Substitutions in a minibinder against a DUF1573 domain-containing protein

The target is a DUF1573 domain-containing protein from Segatella buccae.

Target sequence: MIKDENWEWKFIFKEKKKILLHQYKDTITTFFDYYNYTDKVQLIDTIKTSCGCTKVRYPHKPIRVGEKGKIFISIDVTNDSGYFGKTIAVYFHEQKPIMLRVLGKKEYRETRIDN

Starting binder sequence: SLREEFEELLEYAKKNMPGFLDPDHLRMLEGALNDEDMMEAFIEVLKDFREFYEEEEEKEEEEQ

Computed backbone of the complex, before any changes:
Amino acid sequence: MIKDENWEWKFIFKEKKKILLHQYKDTITTFFDYYNYTDKVQLIDTIKTSCGCTKVRYPHKPIRVGEKGKIFISIDVTNDSGYFGKTIAVYFHEQKPIMLRVLGKKEYRETRIDN
Amino acid sequence: SLREEFEELLEYAKKNMPGFLDPDHLRMLEGALNDEDMMEAFIEVLKDFREFYEEEEEKEEEEQ
């Protein structure tokens, strides 16, 4: 029985989101694991981010069947206050995009008072 | 419908979670209205944003 390629494609990333509680840093570094357990070689054509503050490192070569790896994310959250959500749209060659997201909250600290 | 669900989630986010949606993010989301695959994908994103926001707000209320 041949499986629907659409459902297999949905499992190429182990995680669709990361949830971070961020308190004291202005740069977040994280990653998403991928594993191509589809029956096709997969190619990432481009990655688009919701914010220029997000830098992404990803494979530019075809991903072989059964290949594992990581997509590395660096986010500058200097200008975020409180909640933030960053979307990373992964565009595969002629296929549905996969939406990765990083969610978090910068904890507000009391104003700097010299006492 | 797909569009109605997407628009409801987007309006919720605009009203309740303005910190999640800077202008560039809003433009990306509004562009999805022209692409059903993107709209479907962003529905899942917006649901995750809402869930995270509501969970964190509930914690803050309990700590007050």

All structures and changes in binding described here are computational predictions, and none has been checked by experiment.

The first trial changes binder Phe20 to Met, in a loop, and Tyr53 to Phe, in helix 3. Predicted binding is essentially unchanged, and the starting design remains the incumbent. Met20 still lies against target Tyr83 and Phe84 but no longer reaches Gly85. Phe53 keeps the contact with target Tyr83, suggesting that the tyrosine hydroxyl is dispensable.

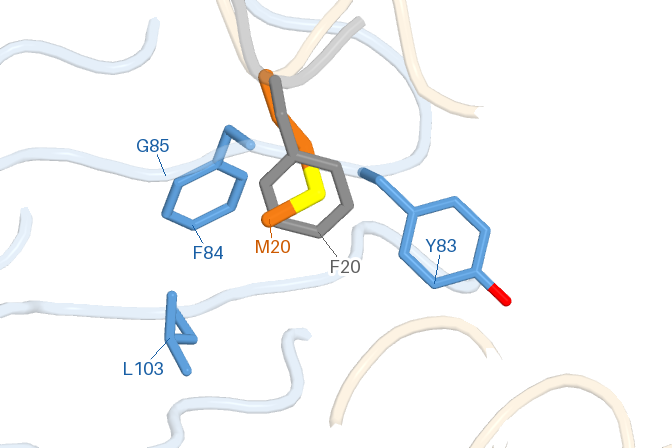
Binder Phe20 to Met near target Tyr83, Phe84 and Gly85, with the old side chain in gray, the new one in orange and target residues in blue. The close-ups each come from a single predicted structure, whose polar contacts are dashed; some don't hold up in repeat predictions, and the text doesn't count them.

Changing binder Phe52 to His, in helix 3, gives a predicted loss. The phenyl ring sits among target Ile19, Tyr83, Leu103 and Gly104. Histidine adds a hydrogen bond to the Gly104 backbone but loses Ile19, and the salt bridge from binder Glu60 to target Lys105 also disappears. A smaller, polar ring probably suits this largely hydrophobic site less well, and Phe52 stays.

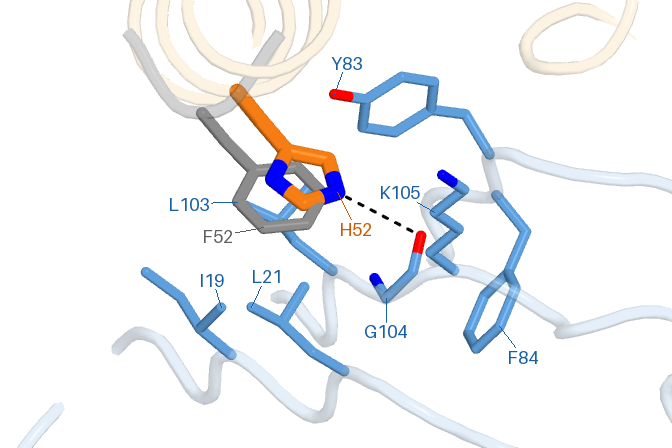
Binder Phe52 to His, with target Ile19, Tyr83, Leu103 and Gly104.

The next trial combines binder Met28 to His, in helix 2, with Glu56 to Val and Glu60 to Gln, in helix 3. Predicted binding holds level, so none is adopted. His28 gives up target Lys48 and Thr49 but hydrogen-bonds to the Ser50 backbone. Val56 still touches target Tyr83, while Gln60 replaces the salt bridge to Lys105 with a hydrogen bond. These exchanges may each be minor, or may cancel.

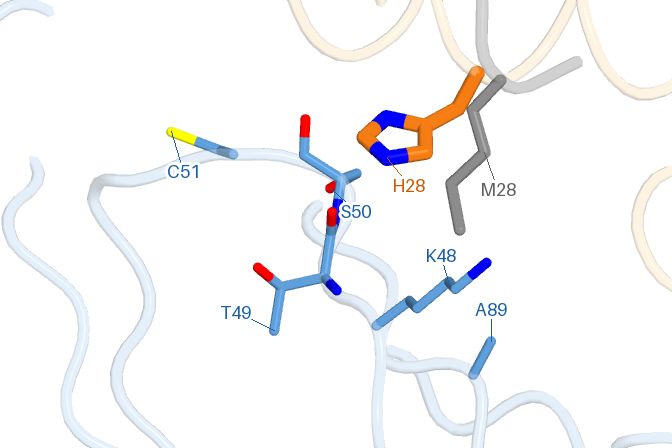
Binder Met28 to His, with target Lys48, Thr49 and Ser50.

Substituting binder Gly19 to Ser, in the loop, yields a predicted gain and a new incumbent. Glycine only grazes target Tyr83, whereas serine hydrogen-bonds to its backbone and may also steady the loop. A salt bridge forms between binder Asp22 and target Lys86, but it appeared in the first trial without net benefit, making the serine's own bond the likelier explanation.

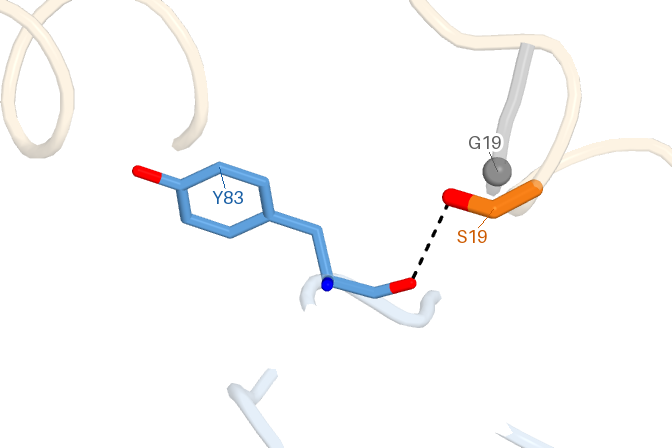
Binder Gly19 to Ser, beside target Tyr83.

A predicted loss follows from binder His25 to Glu, in helix 2, and the incumbent stands. Histidine rests against target Ser50, shares a backbone-to-backbone hydrogen bond with it and hydrogen-bonds to Thr87. Glutamate hydrogen-bonds to both residues, but the link between the backbones is gone. Polar bonds apparently do not make up for replacing the ring with a flexible, charged side chain.

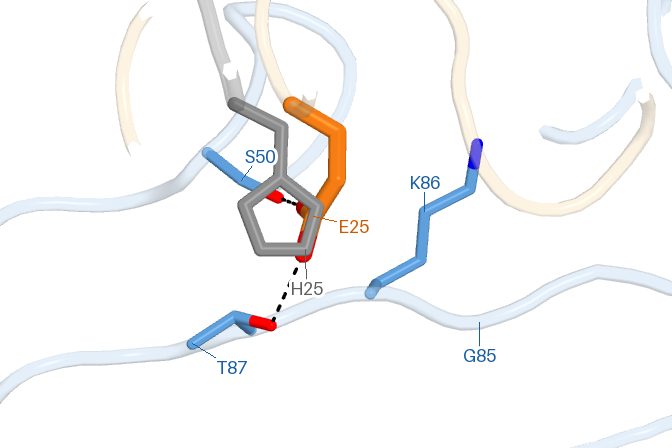
Binder His25 to Glu, with target Ser50 and Thr87.

Binder Phe52 to Met and Glu56 to Met together cause a large predicted loss and are discarded. In the incumbent, both positions also reach target Leu21. Neither methionine does, and Met52 additionally loses target Ile19 and Gly104. Since position 56 accepted valine earlier, the missing ring at 52 is the stronger suspect, although the two effects are not separated.

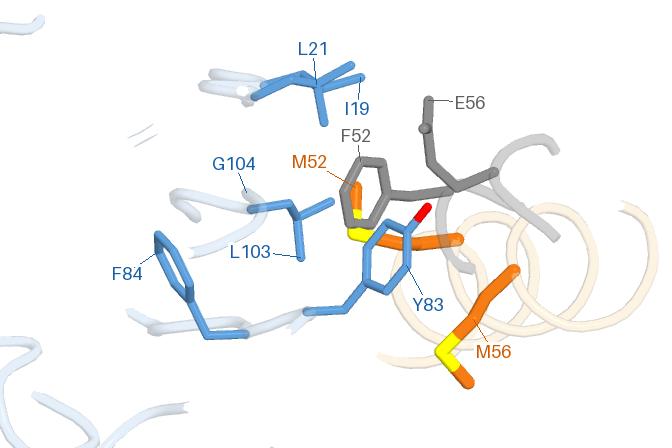
Binder Phe52 to Met and Glu56 to Met, with target Ile19, Leu21, Tyr83 and Leu103.

Binder Ala41 to Val, Asp48 to Asn and Glu56 to Arg, all in helix 3, produce a large predicted loss. The variant cannot be placed reliably on the target, so only the old contacts offer clues. Valine adds bulk against target Met99, asparagine removes the charge that pairs with Lys17 and Arg101, and arginine reverses the charge beside Leu21 and Tyr83. Any could contribute, and none is kept.

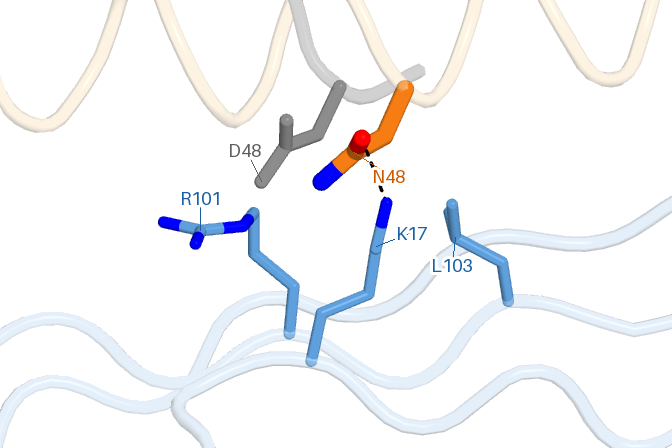
Binder Asp48 to Asn, with target Lys17 and Arg101.

Pairing binder Asp48 to Asn with Glu51 to His, also in helix 3, leads to a large predicted loss and leaves the incumbent in place. Asn48 holds only a hydrogen bond to target Arg101, in place of salt bridges to Lys17 and Arg101. Glu51 had merely brushed Lys17, and His51 finds no lasting partner. Binder Met38 also loses target Met99, and Phe52 loses Ile19. Removing negative charge opposite this basic patch is the probable cause.

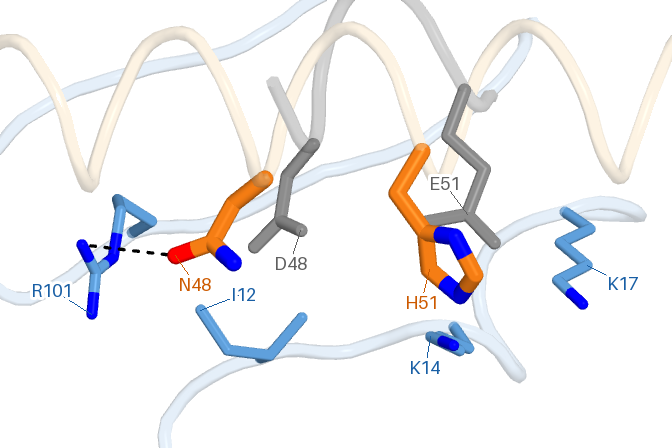
Binder Asp48 to Asn and Glu51 to His, with target Lys17 and Arg101.

With binder Val45 to Leu and Glu56 to Asp, both in helix 3, the predicted loss is large and the pair is dropped. No dependable binding arrangement emerges. Leucine may crowd the space valine occupies against target Met99 and Arg101, while the shorter aspartate is less helix-friendly and may fall short of Leu21 and Tyr83.

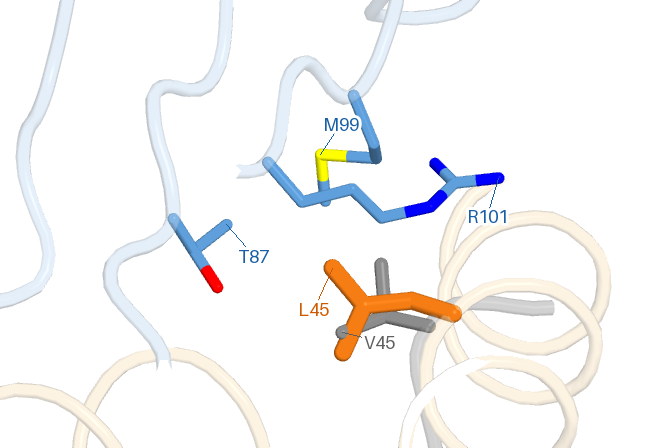
Binder Val45 to Leu, with target Met99 and Arg101.

Binder Phe20 to Tyr with Ala41 to Phe brings a large predicted loss, and the incumbent is retained. The variant's position on the target is uncertain. Tyrosine introduces a hydroxyl where the ring meets target Tyr83, Phe84, Gly85 and Leu103, and phenylalanine puts a bulky group where a methyl meets Met99. Crowding at either site is plausible.

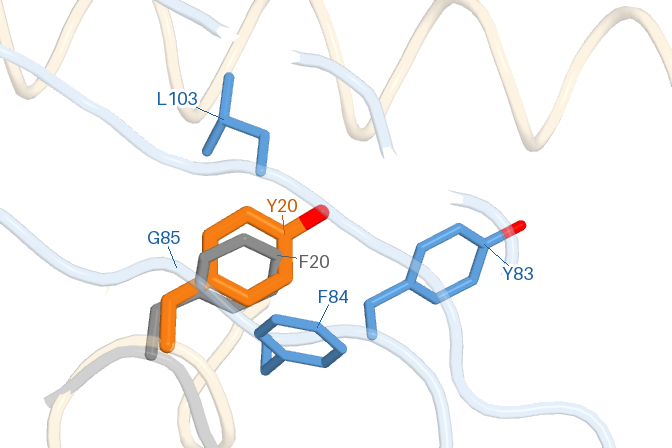
Binder Phe20 to Tyr, with target Tyr83, Phe84, Gly85 and Leu103.

For binder Ser19 to Met and Phe52 to Pro, the outcome is a large predicted loss, and neither is carried forward. No trustworthy complex results. Methionine lacks serine's hydroxyl for bonding to the target Tyr83 backbone. Proline removes the ring from the site around target Ile19 and Leu103 and probably distorts helix 3.

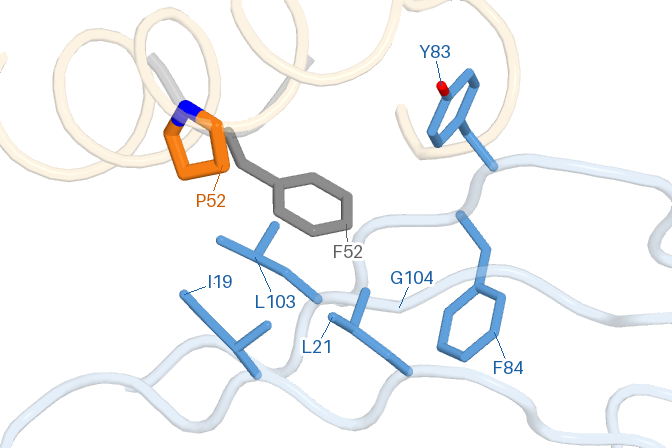
Binder Phe52 to Pro, laid onto the incumbent's pose, with target Ile19, Leu21, Tyr83 and Leu103.

Combining binder His25 to Ala, Ala41 to Val and Val45 to Asn results in a large predicted loss, so the incumbent persists. The binding mode is unresolved. Alanine removes the ring beside target Ser50 and Thr87, while the other substitutions bring extra bulk and a polar amide next to hydrophobic Met99. Their individual effects cannot be distinguished.

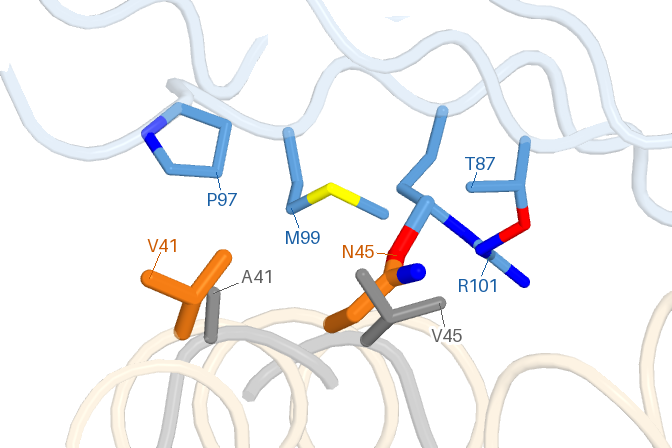
Binder Val45 to Asn and Ala41 to Val, with target Met99 and Arg101.

Binder His25 to Phe and Asp37 to His, the latter in helix 3, deliver a predicted gain, and both enter the incumbent. Phe25 keeps the backbone bond and contact with target Ser50, and lies against Thr87 instead of hydrogen-bonding to it. His37 still touches target Lys96 without the salt bridge, and binder Asp48 shifts from target Lys17 to Lys16. Better nonpolar contact at 25 would fit the glutamate result, but the gain belongs to the pair.

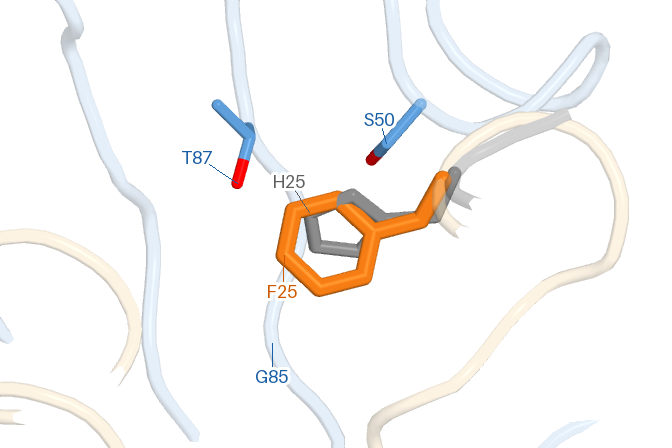
Binder His25 to Phe, with target Ser50 and Thr87.

A large predicted loss accompanies binder Phe49 to Gln and Phe52 to Leu, in helix 3, and both are set aside. The variant has no well-defined placement. Glutamine brings a polar group to the surface formed by target Gly85 and Leu103, and leucine replaces the broad ring beside Tyr83, Leu103 and Gly104. Together they probably undermine this hydrophobic patch.

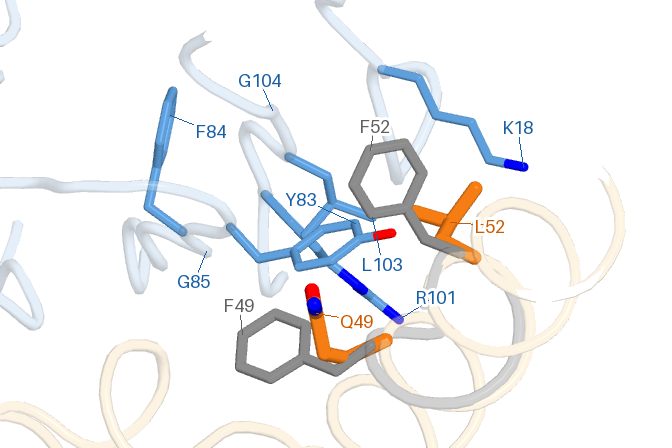
Binder Phe52 to Leu and Phe49 to Gln, laid onto the incumbent's pose, with target Tyr83, Gly85, Leu103 and Gly104.

Binder His37 to Tyr, Phe49 to Met and Glu57 to Thr, all in helix 3, register a predicted gain and form the new incumbent. Tyr37 stays against target Lys96 and adds a hydrogen bond to the Pro97 backbone, while binder Asp35 forms a salt bridge with Lys96 and Asp48 returns to Lys17. Met49 preserves contact with target Gly85 and Leu103, so a ring seems unnecessary there. Thr57 touches target Tyr83 without glutamate's hydrogen bond. The new bonds around position 37 may explain the gain, though no substitution is isolated.

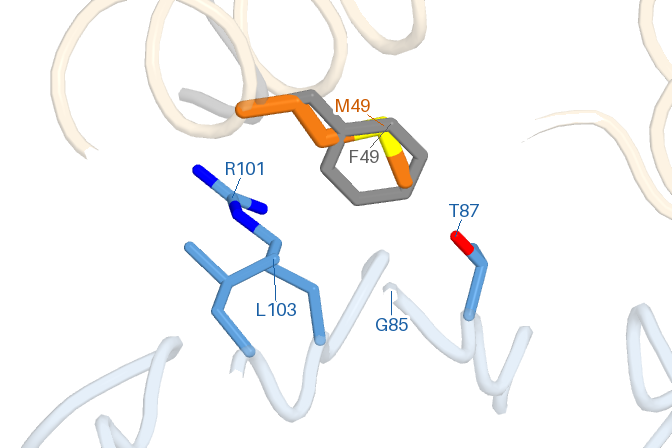
Binder Phe49 to Met, with target Gly85 and Leu103.

Changing binder Asp24 to Tyr and Phe25 to Ile, in helix 2, incurs a large predicted loss, and the incumbent is unchanged. Both new residues touch target Ser50, but Ile25 loses the backbone bond and the Thr87 contact. Binder Met28 also comes away from target Lys48, Thr49 and Ser50. Branched isoleucine may seat the helix less well than a flat ring, although Tyr24 could share responsibility.

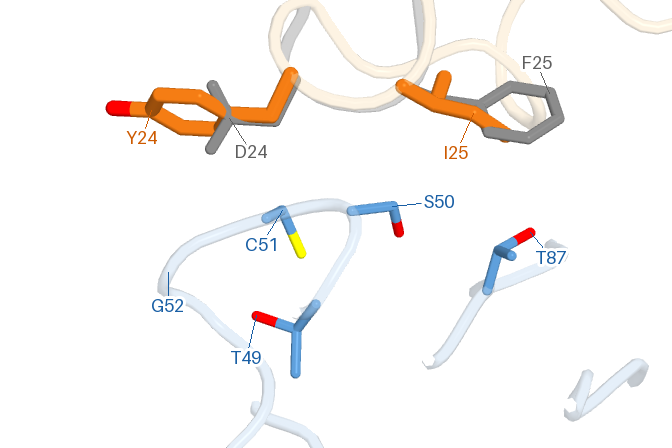
Binder Asp24 to Tyr and Phe25 to Ile, with target Thr49, Ser50 and Thr87.

The best design overall carries Gly19 to Ser, His25 to Phe, Asp37 to Tyr, Phe49 to Met and Glu57 to Thr, with a large predicted gain over the start and a confidently modelled interface.

Final binder sequence: SLREEFEELLEYAKKNMPSFLDPDFLRMLEGALNDEYMMEAFIEVLKDMREFYEEETEKEEEEQ

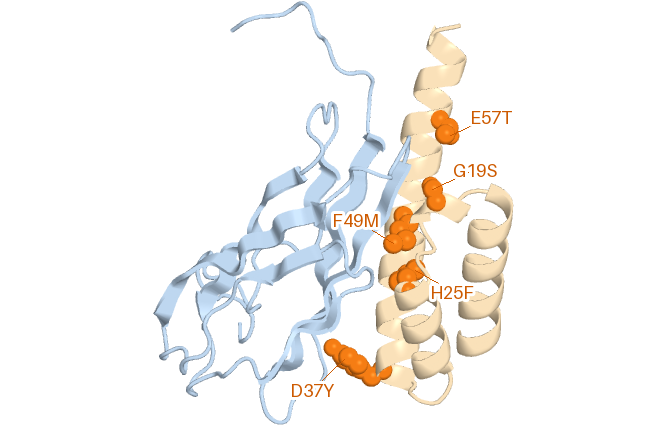
The final complex, with the target in pale blue, the binder in pale orange and side chains that differ from the start as orange spheres.

The predictions favor a binder that covers the target's hydrophobic surface around Ile19, Leu21, Tyr83 and Leu103, with phenylalanine at binder position 52 and nonpolar residues at 20 and 49. They also favor an aromatic ring at 25 against target Ser50 and Thr87, with the backbone bond to Ser50 intact, and an acid at 48 facing target Lys17 and Arg101. Serine at 19 and tyrosine at 37 supply hydrogen bonds to the target backbone at Tyr83 and Pro97. Binder positions 53, 57 and 60 appear more permissive.

The predictions disfavor replacing Phe52 or losing the ring at 25. On the evidence of combined substitutions only, they also argue against neutralizing Asp48, enlarging Ala41, altering Val45 or making position 49 polar.